# Designing a minibinder against a DUF4468 domain-containing protein

A tryptophan sits beside a methionine on a loop of the target, a DUF4468 domain-containing protein. The surrounding site mixes aromatic side chains with loops rich in lysine and aspartate. All structures here are computed, as is every verdict on whether binding rises, falls or holds; nothing is measured.

Target sequence: MKKIFVLLLFTLNYSYSQIDSISSIYPNIDSKIVKLDSISDEVIYNKIKSWIQTYYKNPNIVLKGDIKNEMVRIEGVSYFIYNWMGKQTAPMYYTLEVNIKDNKYKFDYLSVRLFDDKKQISYLYDNKGHLKKQRYIKDMYESILNNLNELHFGIYKYITNNNKNDW

Starting minibinder: MTEEEKEIKELMKEVFAERGEEFDEDDNFIHVYPLKQFLKRMTPESIESADLPPKLKEYLKKKLS

Co-folded model of the target and the binder:
Amino acid sequence: MKKIFVLLLFTLNYSYSQIDSISSIYPNIDSKIVKLDSISDEVIYNKIKSWIQTYYKNPNIVLKGDIKNEMVRIEGVSYFIYNWMGKQTAPMYYTLEVNIKDNKYKFDYLSVRLFDDKKQISYLYDNKGHLKKQRYIKDMYESILNNLNELHFGIYKYITNNNKNDW
Amino acid sequence: MTEEEKEIKELMKEVFAERGEEFDEDDNFIHVYPLKQFLKRMTPESIESADLPPKLKEYLKKKLS
């Protein structure tokens, strides 16, 4: 019983580590090429279109580009947090493009703008390309990175998850 | 930068120093933006109980009155 339980834990953990996180946002946000085993461009495209319908409150408003089986482009907003005399919240405006081929897709943030005045990510960095030292800047960086990865992993999970087989 | 914004920036410089936090002399945005967020959410009563310097409390209370 205990040995079987340990083996199951190993297999579950192995499944979760299929794709790399976004770890660099400056000077450019890492694009990610995600390889998928035996999933055609048509299936990938249809699943991404389905994910948009379920993830966004107003899917038709966020969908800005659509080339069947080849590309989907989204403009959306998420919110990051930081501590500056207490909890603060600010918008992160993004343009996300997913380019699709048989058995893979490229996940690519074309634009990310911060706050109501649409600042570049470079706001977080000094003239030498180092993250600014203030604690609230570190908080912004971590929250922004988390937001970017939530979409990246969320789309991957949706494409690869067969919950629809649980009927 | 307005005179009000200059006063806020000097006040926040003192606050950051007291807390041992790095202050960005060149960032005029960050010292105004969170203040506007405070004004959307706070009442005179919540300002009085907040862990903020007295000068910042007085400024916020004046803005809400």
């Amino acid at each position: 019983m205990k040995k079987i339980f340990v083996l199951l834990l190993f297999t579950l953990n192995y499944s979760y580590s299929q794709i790399d996180s976004i770890s660099s946002i400056y000077p450019n946000i890492d694009s990610k090429i995600v390889k998928l085993d035996s999933i055609s461009d048509e299936v990938i495209y249809n699943k991404i279109k389905s994910w948009i319908q379920t993830y966004y409150k107003n899917p038709n408003i966020v969908l800005k580009g659509d080339i069947k089986n080849e590309m989907v482009r989204i403009e959306g907003v998420s919110y990051f947090i930081y501590n500056w005399m207490g909890k603060q919240t600010a918008p992160m405006y993004y343009t996300l493009e997913v380019n699709i081929k048989d058995n893979k897709y490229k996940f690519d943030y074309l634009s990310v703008r911060l706050f109501d005045d649409k600042k570049q990510i470079s706001y977080l960095y000094d003239n030498k390309g180092h993250l600014k030292k203030q604690r609230y800047i570190k908080d912004m960086y971590e929250s922004i990175l988390n937001n970017l990865n939530e979409l990246h992993f969320g789309i991957y999970k949706y494409i690869t998850n067969n919950n629809k087989n649980d009927w | 930068m307005t005179e009000e914004e200059k006063e806020i920036k000097e006040l926040m410089k003192e606050v950051f120093a007291e807390r041992g936090e790095e202050f960005d002399e060149d960032d005029n945005f960050i010292h105004v933006y969170p203040l506007k967020q405070f004004l959307k959410r706070m009442t005179p009563e919540s300002i009085e109980s907040a862990d903020l310097p007295p000068k910042l409390k007085e400024y916020l209370k004046k803005k809400l009155s």

The binder has 65 residues, so any higher number belongs to the target. At the start, M12, V15, F16 and R19 on the binder's first helix gather around target M85, with M12 and F16 also reaching W84. On the second helix, F29 and Y33 flank target F115, I30 meets Y82, W84 and Y136, and P34 rests on W84 and Q88. Each variant is built on and compared with the parent, the best design so far.

## 1. E21->K + E22->D

Judged against the parent, E21->K + E22->D confers greatly diminished predicted binding, and no reliable complex emerges. Both positions lie in the binder loop after the first helix. E21 has no lasting target contact, and E22 only grazes K133 and Q134. Adding positive charge near target lysines may be unfavorable, but neither substitution is tested alone.

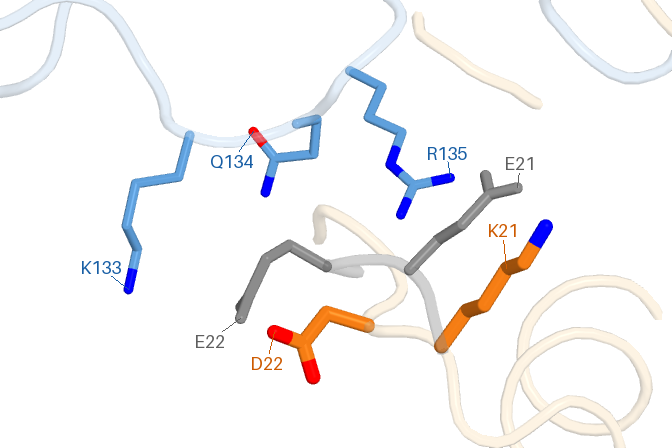
E21->K + E22->D overlaid on the parent's pose near target K133, Q134 and R135, with old side chains gray, new ones orange and target residues blue. Each close-up shows one of several predicted models, with close polar atoms joined by dashes; the text counts only contacts that most of the models share.

## 2. F23->M

The sequence containing F23->M is predicted to bind much more loosely, with its placement uncertain. F23 lies in the same loop and makes no consistent target contact, so the interface does not explain the loss. Its ring may support the binder's own fold in a way flexible methionine cannot.

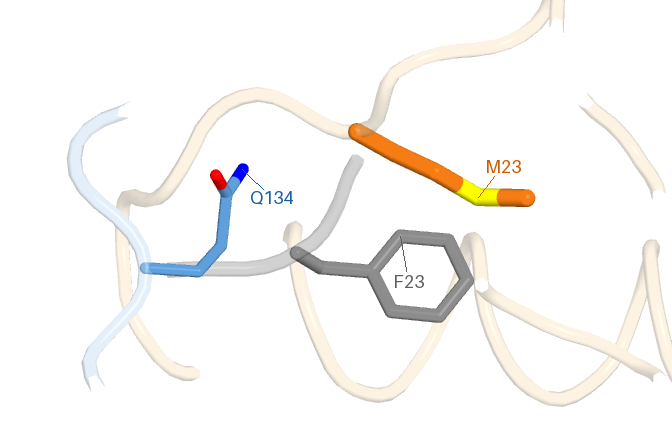
F23->M near target Q134.

## 3. R19->L + I30->F

The R19->L + I30->F variant is modelled as a far weaker binder, without a dependable pose. In the parent, R19 lies against target M85, and I30 fits among Y82, W84 and Y136. Phenylalanine may be too bulky for that space, though the loss of arginine could matter as well.

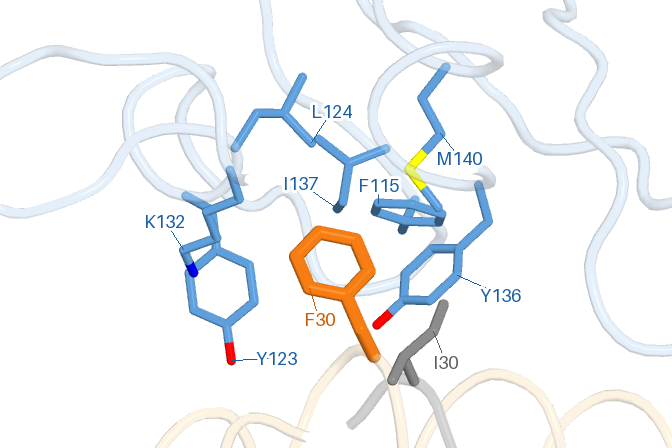
I30->F amid target F115, Y123, L124, K132, Y136, I137 and M140.

## 4. N28->L

In a word, the prediction for N28->L is better, and by a wide margin. Neither side chain holds a contact with the target from this spot early in the second helix, but nearby binder H31 now packs against W84 and hydrogen-bonds to it. Leucine favors helices more than asparagine does, so it may steady this segment and help position H31. This variant becomes the parent.

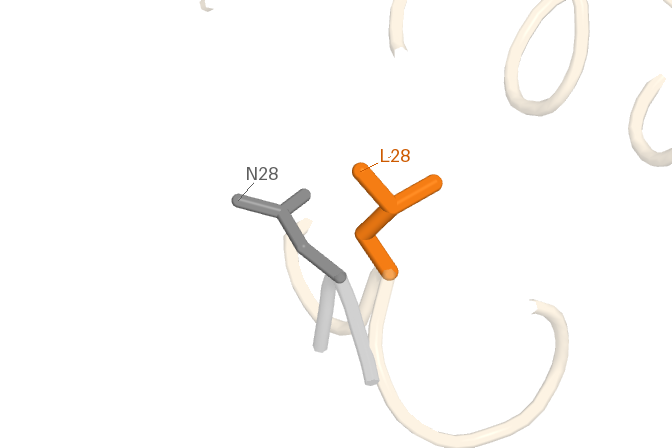
N28->L, with no target residue close enough to be drawn.

## 5. L56->V

Against the new parent, L56->V sharply reduces predicted binding. L56, on the fourth helix, packs against target M85, which the shorter valine scarcely reaches. Binder Y33 also loses A90, and F38 loses W84. A smaller, β-branched side chain may loosen both this contact and the helical packing behind it.

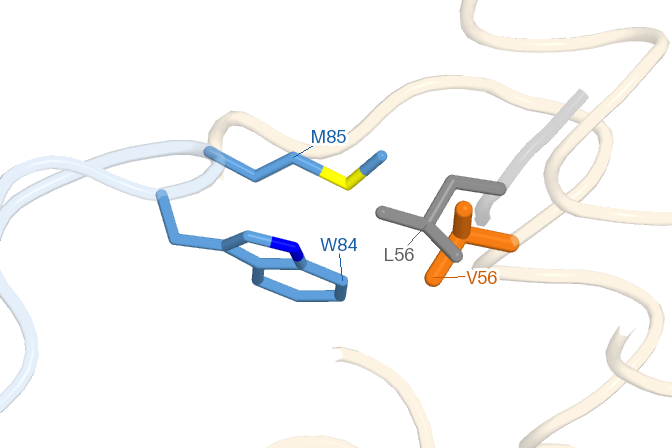
L56->V beside target W84 and M85.

## 6. F29->V + L56->W

The sequence carrying F29->V + L56->W is expected to bind far more loosely and finds no convincing position on the target. The parent's F29 spreads across target F115, K118, K119 and Y123, a surface valine is probably too small to cover. Tryptophan may meanwhile crowd the spot where L56 meets M85. Either could be responsible.

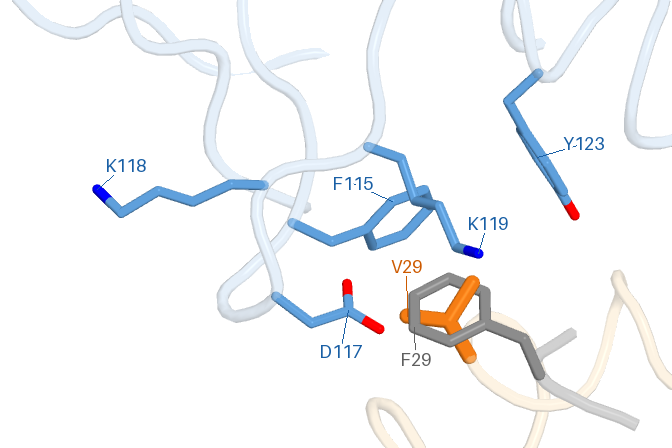
F29->V facing target F115, D117, K118, K119 and Y123.

## 7. H31->Y

The H31->Y variant is a much weaker predicted binder than the parent. Tyrosine still packs on target W84 and adds packing and a hydrogen bond with Y136, but gives up histidine's hydrogen bond to W84. Binder V15 and F16 lose M85, and F16 loses Y136. The larger ring seems to displace the first helix, a cost that new contacts, including a salt bridge from binder D27 to K132, do not offset.

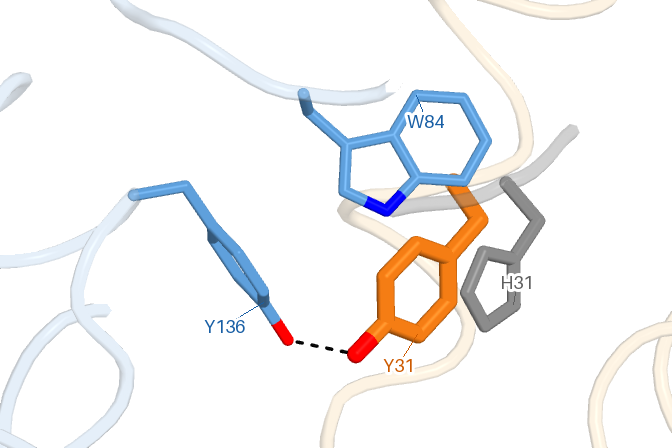
H31->Y beside target W84 and Y136.

## 8. V15->Q

The computed verdict on V15->Q is worse, by a long way, and the binder's position becomes uncertain. V15 offers a compact nonpolar surface from the first helix to target M85. A longer side chain ending in a polar amide is probably a poor partner for that methionine.

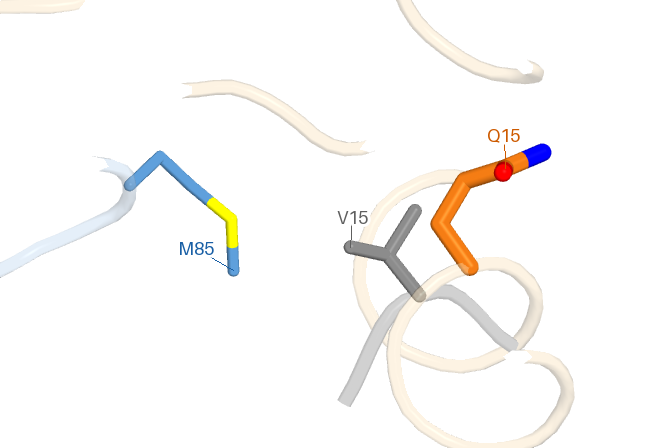
V15->Q overlaid on the parent's pose beside target M85.

## 9. R19->I

Relative to the parent, R19->I lowers predicted binding. Isoleucine packs on target M85 just as arginine does, and binder D24 even gains a salt bridge to K132, so the contacts leave the decline unexplained. Arginine may suit this first-helix position because it combines a long nonpolar stem with a charged, water-friendly tip.

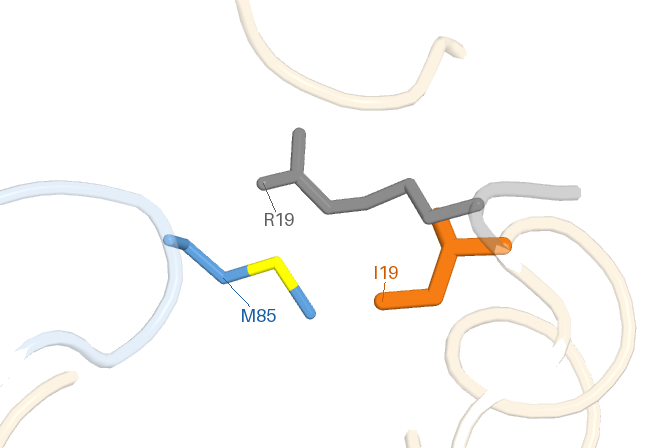
R19->I beside target M85.

## 10. Y33->M

With Y33->M, the sequence is predicted to bind much more loosely, and no trustworthy pose remains. Y33 projects from the second helix onto target A90 and F115. Methionine offers a nonpolar surface, but this patch may need a broad, rigid ring.

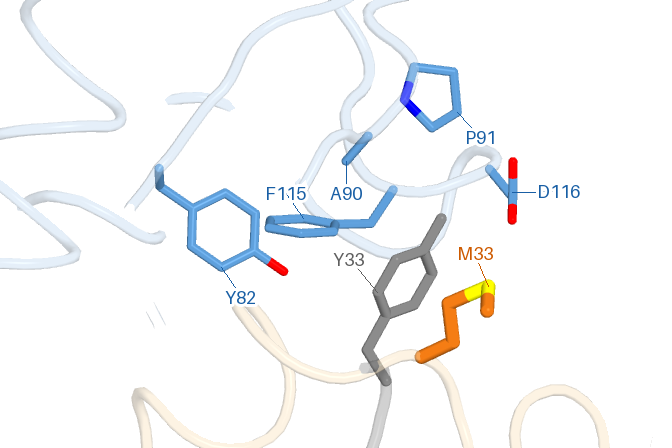
Y33->M overlaid on the parent's pose near target Y82, A90, P91, F115 and D116.

## 11. F16->H + Y33->F

The F16->H + Y33->F variant is computed to be a far weaker binder. F16 packs against target W84, M85 and Y136, whereas the more polar histidine merely brushes M85. Binder H31 loses its hydrogen bond to W84, F38 loses W84, and L56 loses M85. F33 keeps tyrosine's packing on A90 and F115, so suspicion falls on position 16, although a cost from the missing hydroxyl cannot be excluded.

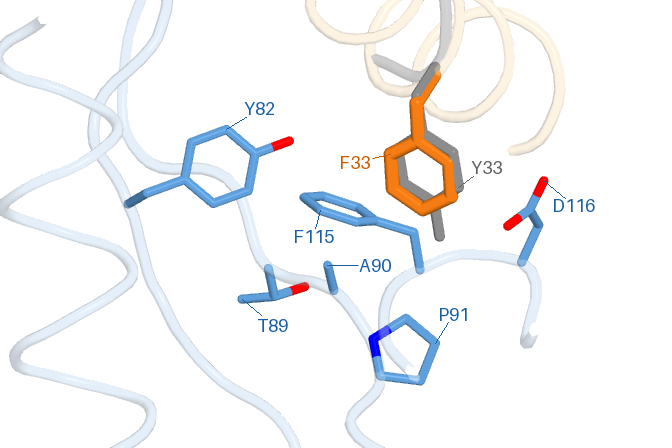
Y33->F near target Y82, T89, A90, P91, F115 and D116.

## 12. E22->R + F29->I

Summed up, the prediction for E22->R + F29->I is much worse. R22 packs on target K133 and Q134, which E22 hardly reaches, but brings positive charge next to a lysine. I29 retains F115, K119 and Y123 while losing K118. Binder D24 and D27 gain salt bridges to K132 and K119 respectively, yet D27's hydrogen bond to Y123 and F38's packing on W84 disappear. Charge repulsion and the lost ring are both plausible causes.

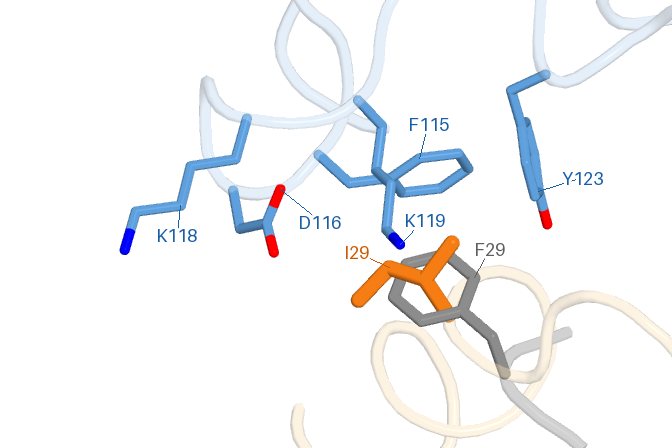
F29->I facing target F115, D116, K118, K119 and Y123.

## 13. F29->M + L56->V

Compared with the parent, F29->M + L56->V greatly diminishes predicted binding and leaves the complex poorly defined. The pair replaces the ring lying on target F115, K118, K119 and Y123 and shortens the side chain meeting M85. L56->V is already very costly alone, so this says little about methionine at position 29.

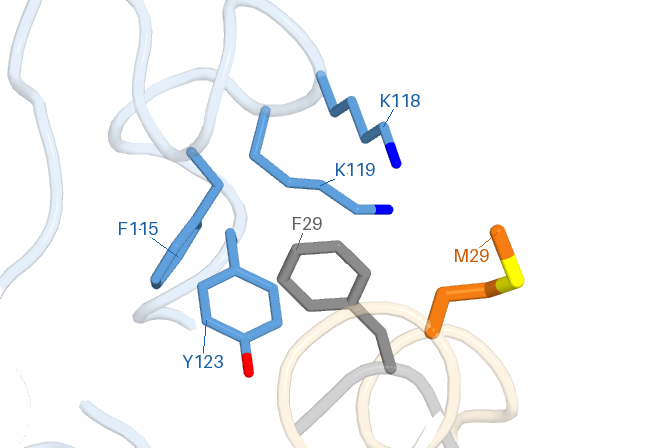
F29->M facing target F115, K118, K119 and Y123.

## 14. P34->N + S46->T

The sequence containing P34->N + S46->T is predicted to bind more tightly. P34, in the second helix, rests on target W84 and Q88; asparagine keeps W84, packs on Y82 and hydrogen-bonds to it. Position 46, on the third helix, has no persistent target contact before or after.

Binder D24 and D27 both form salt bridges with K132, and D27 trades Y123 for a hydrogen bond to Y136, while F16 loses M85. N34 is the likelier contributor, since it adds a polar partner and removes a helix-straining proline, but it is not tested alone. Both substitutions carry forward into the new parent.

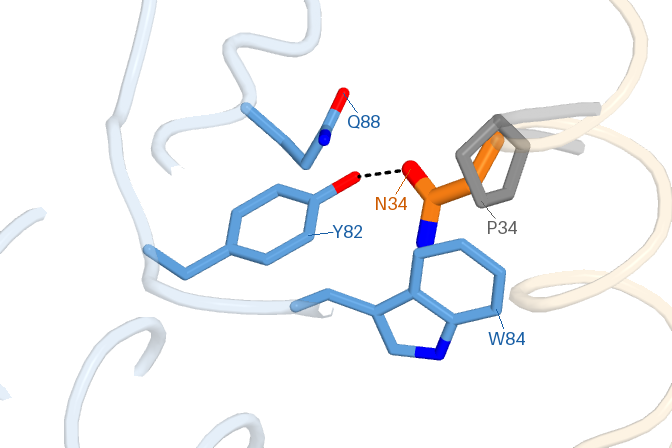
P34->N beside target Y82, W84 and Q88.

## 15. E22->L + H31->Y

The E22->L + H31->Y variant is a weaker predicted binder than this parent. Leucine, like glutamate, only skims target Q134. Y31 again exchanges the hydrogen bond to W84 for one to Y136. Binder F16 shifts from Y136 to W84, I30 loses Y136, and V15 loses M85. The resemblance to variant 7 suggests that tyrosine disrupts its neighbors, though L22 may share the cost.

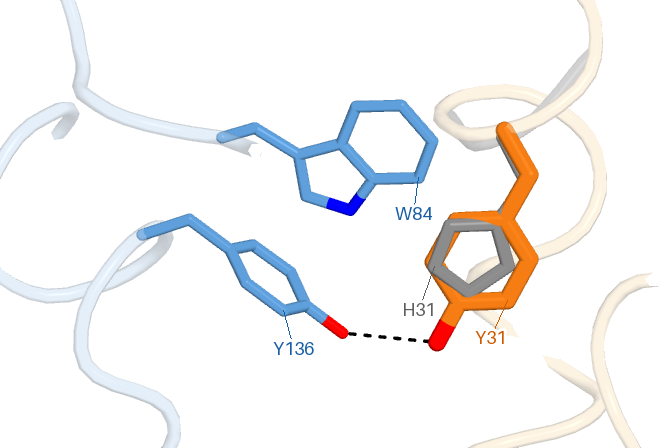
H31->Y beside target W84 and Y136.

## 16. R41->E

In a word, R41->E is predicted to be neutral. R41, late in the second helix, hydrogen-bonds to target Q88, while glutamate makes no lasting contact. Binder F16 regains M85. Either the hydrogen bond contributes little or the recovered packing balances it. The parent keeps R41.

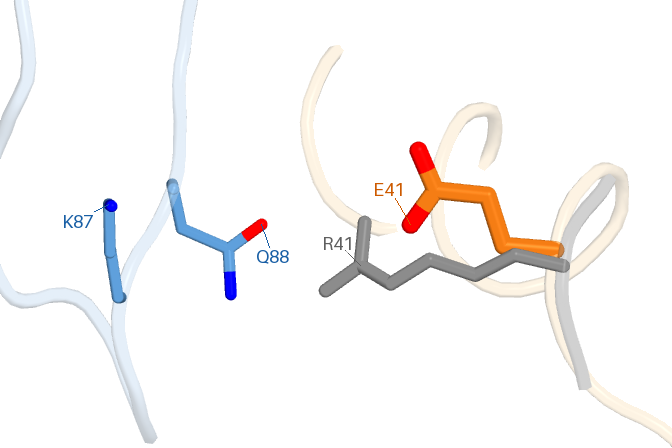
R41->E near target K87 and Q88.

## 17. F29->Y + Y33->I

Judged against the parent, F29->Y + Y33->I confers much poorer predicted binding. Y29 keeps target K119 and Y123 and hydrogen-bonds to D117, but leaves F115. The parent's Y33 covers A90, P91, F115 and D116 and hydrogen-bonds to the T89 backbone; isoleucine retains only F115. Binder I30 also loses Y136. The shrunken contact at position 33 is a plausible cause, consistent with variant 10, but the two effects are not separated.

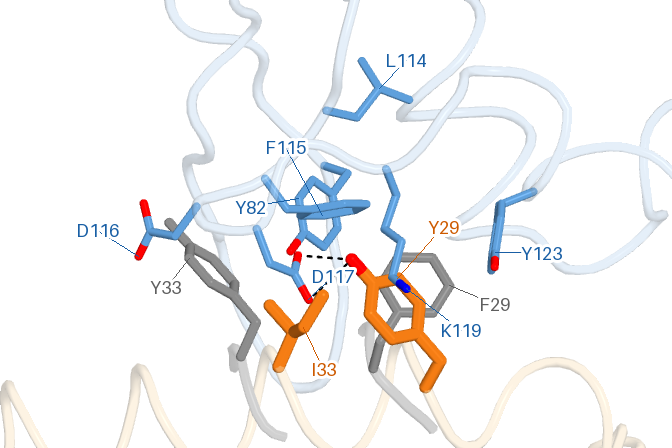
F29->Y + Y33->I near target Y82, L114, F115, D116, D117, K119 and Y123.

## The resulting design

The best design is variant 14, carrying N28->L + P34->N + S46->T. It is predicted to bind far better than the starting sequence, with a confidently modelled interface.

Final sequence: MTEEEKEIKELMKEVFAERGEEFDEDDLFIHVYNLKQFLKRMTPETIESADLPPKLKEYLKKKLS

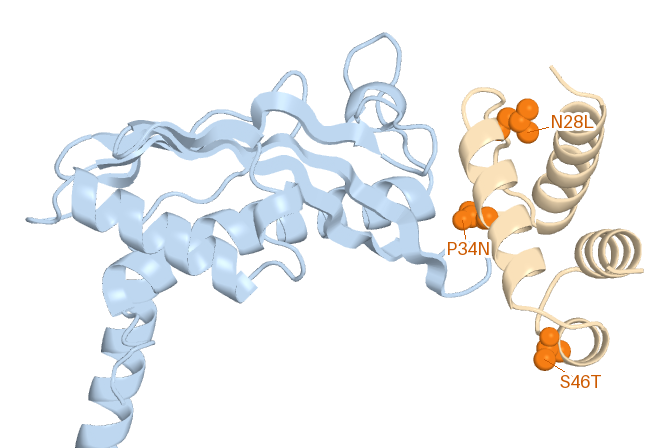
The whole final complex, with the target pale blue, the binder pale orange and side chains that differ from the start as orange spheres.

## What this target wants

The predictions favor a binder that encloses the target's W84 and M85. Binder M12, H31, N34, L35 and F38 surround the tryptophan, while V15, R19 and P53 meet the methionine. Histidine, hydrogen-bonded to W84, is preferred to tyrosine at 31. Compact, nonpolar valine is preferred to glutamine at 15, and arginine to isoleucine at 19. Asparagine at 34 offers a hydrogen bond to Y82, though its benefit is seen only together with T46.

Around target F115, the models favor aromatic rings: Y33 reaching toward A90 and the T89 backbone, and F29 lying against K119 and Y123. Binder F16 and I30 supply nonpolar packing on Y136. Positions 16, 29 and 30 are changed only in pairs, so the case for keeping them is less direct. Acidic D24 and D27 complement target K132, but such salt bridges also appear in weaker variants and do not seem to make up for lost packing.

Positions with little or no direct contact in the final design matter too: the predictions favor leucine at 28, phenylalanine at 23 and leucine at 56, while 41 tolerates a charge reversal. They argue against stripping aromatic rings, putting a polar side chain at 15, or enlarging position 31 at the expense of the packing around it.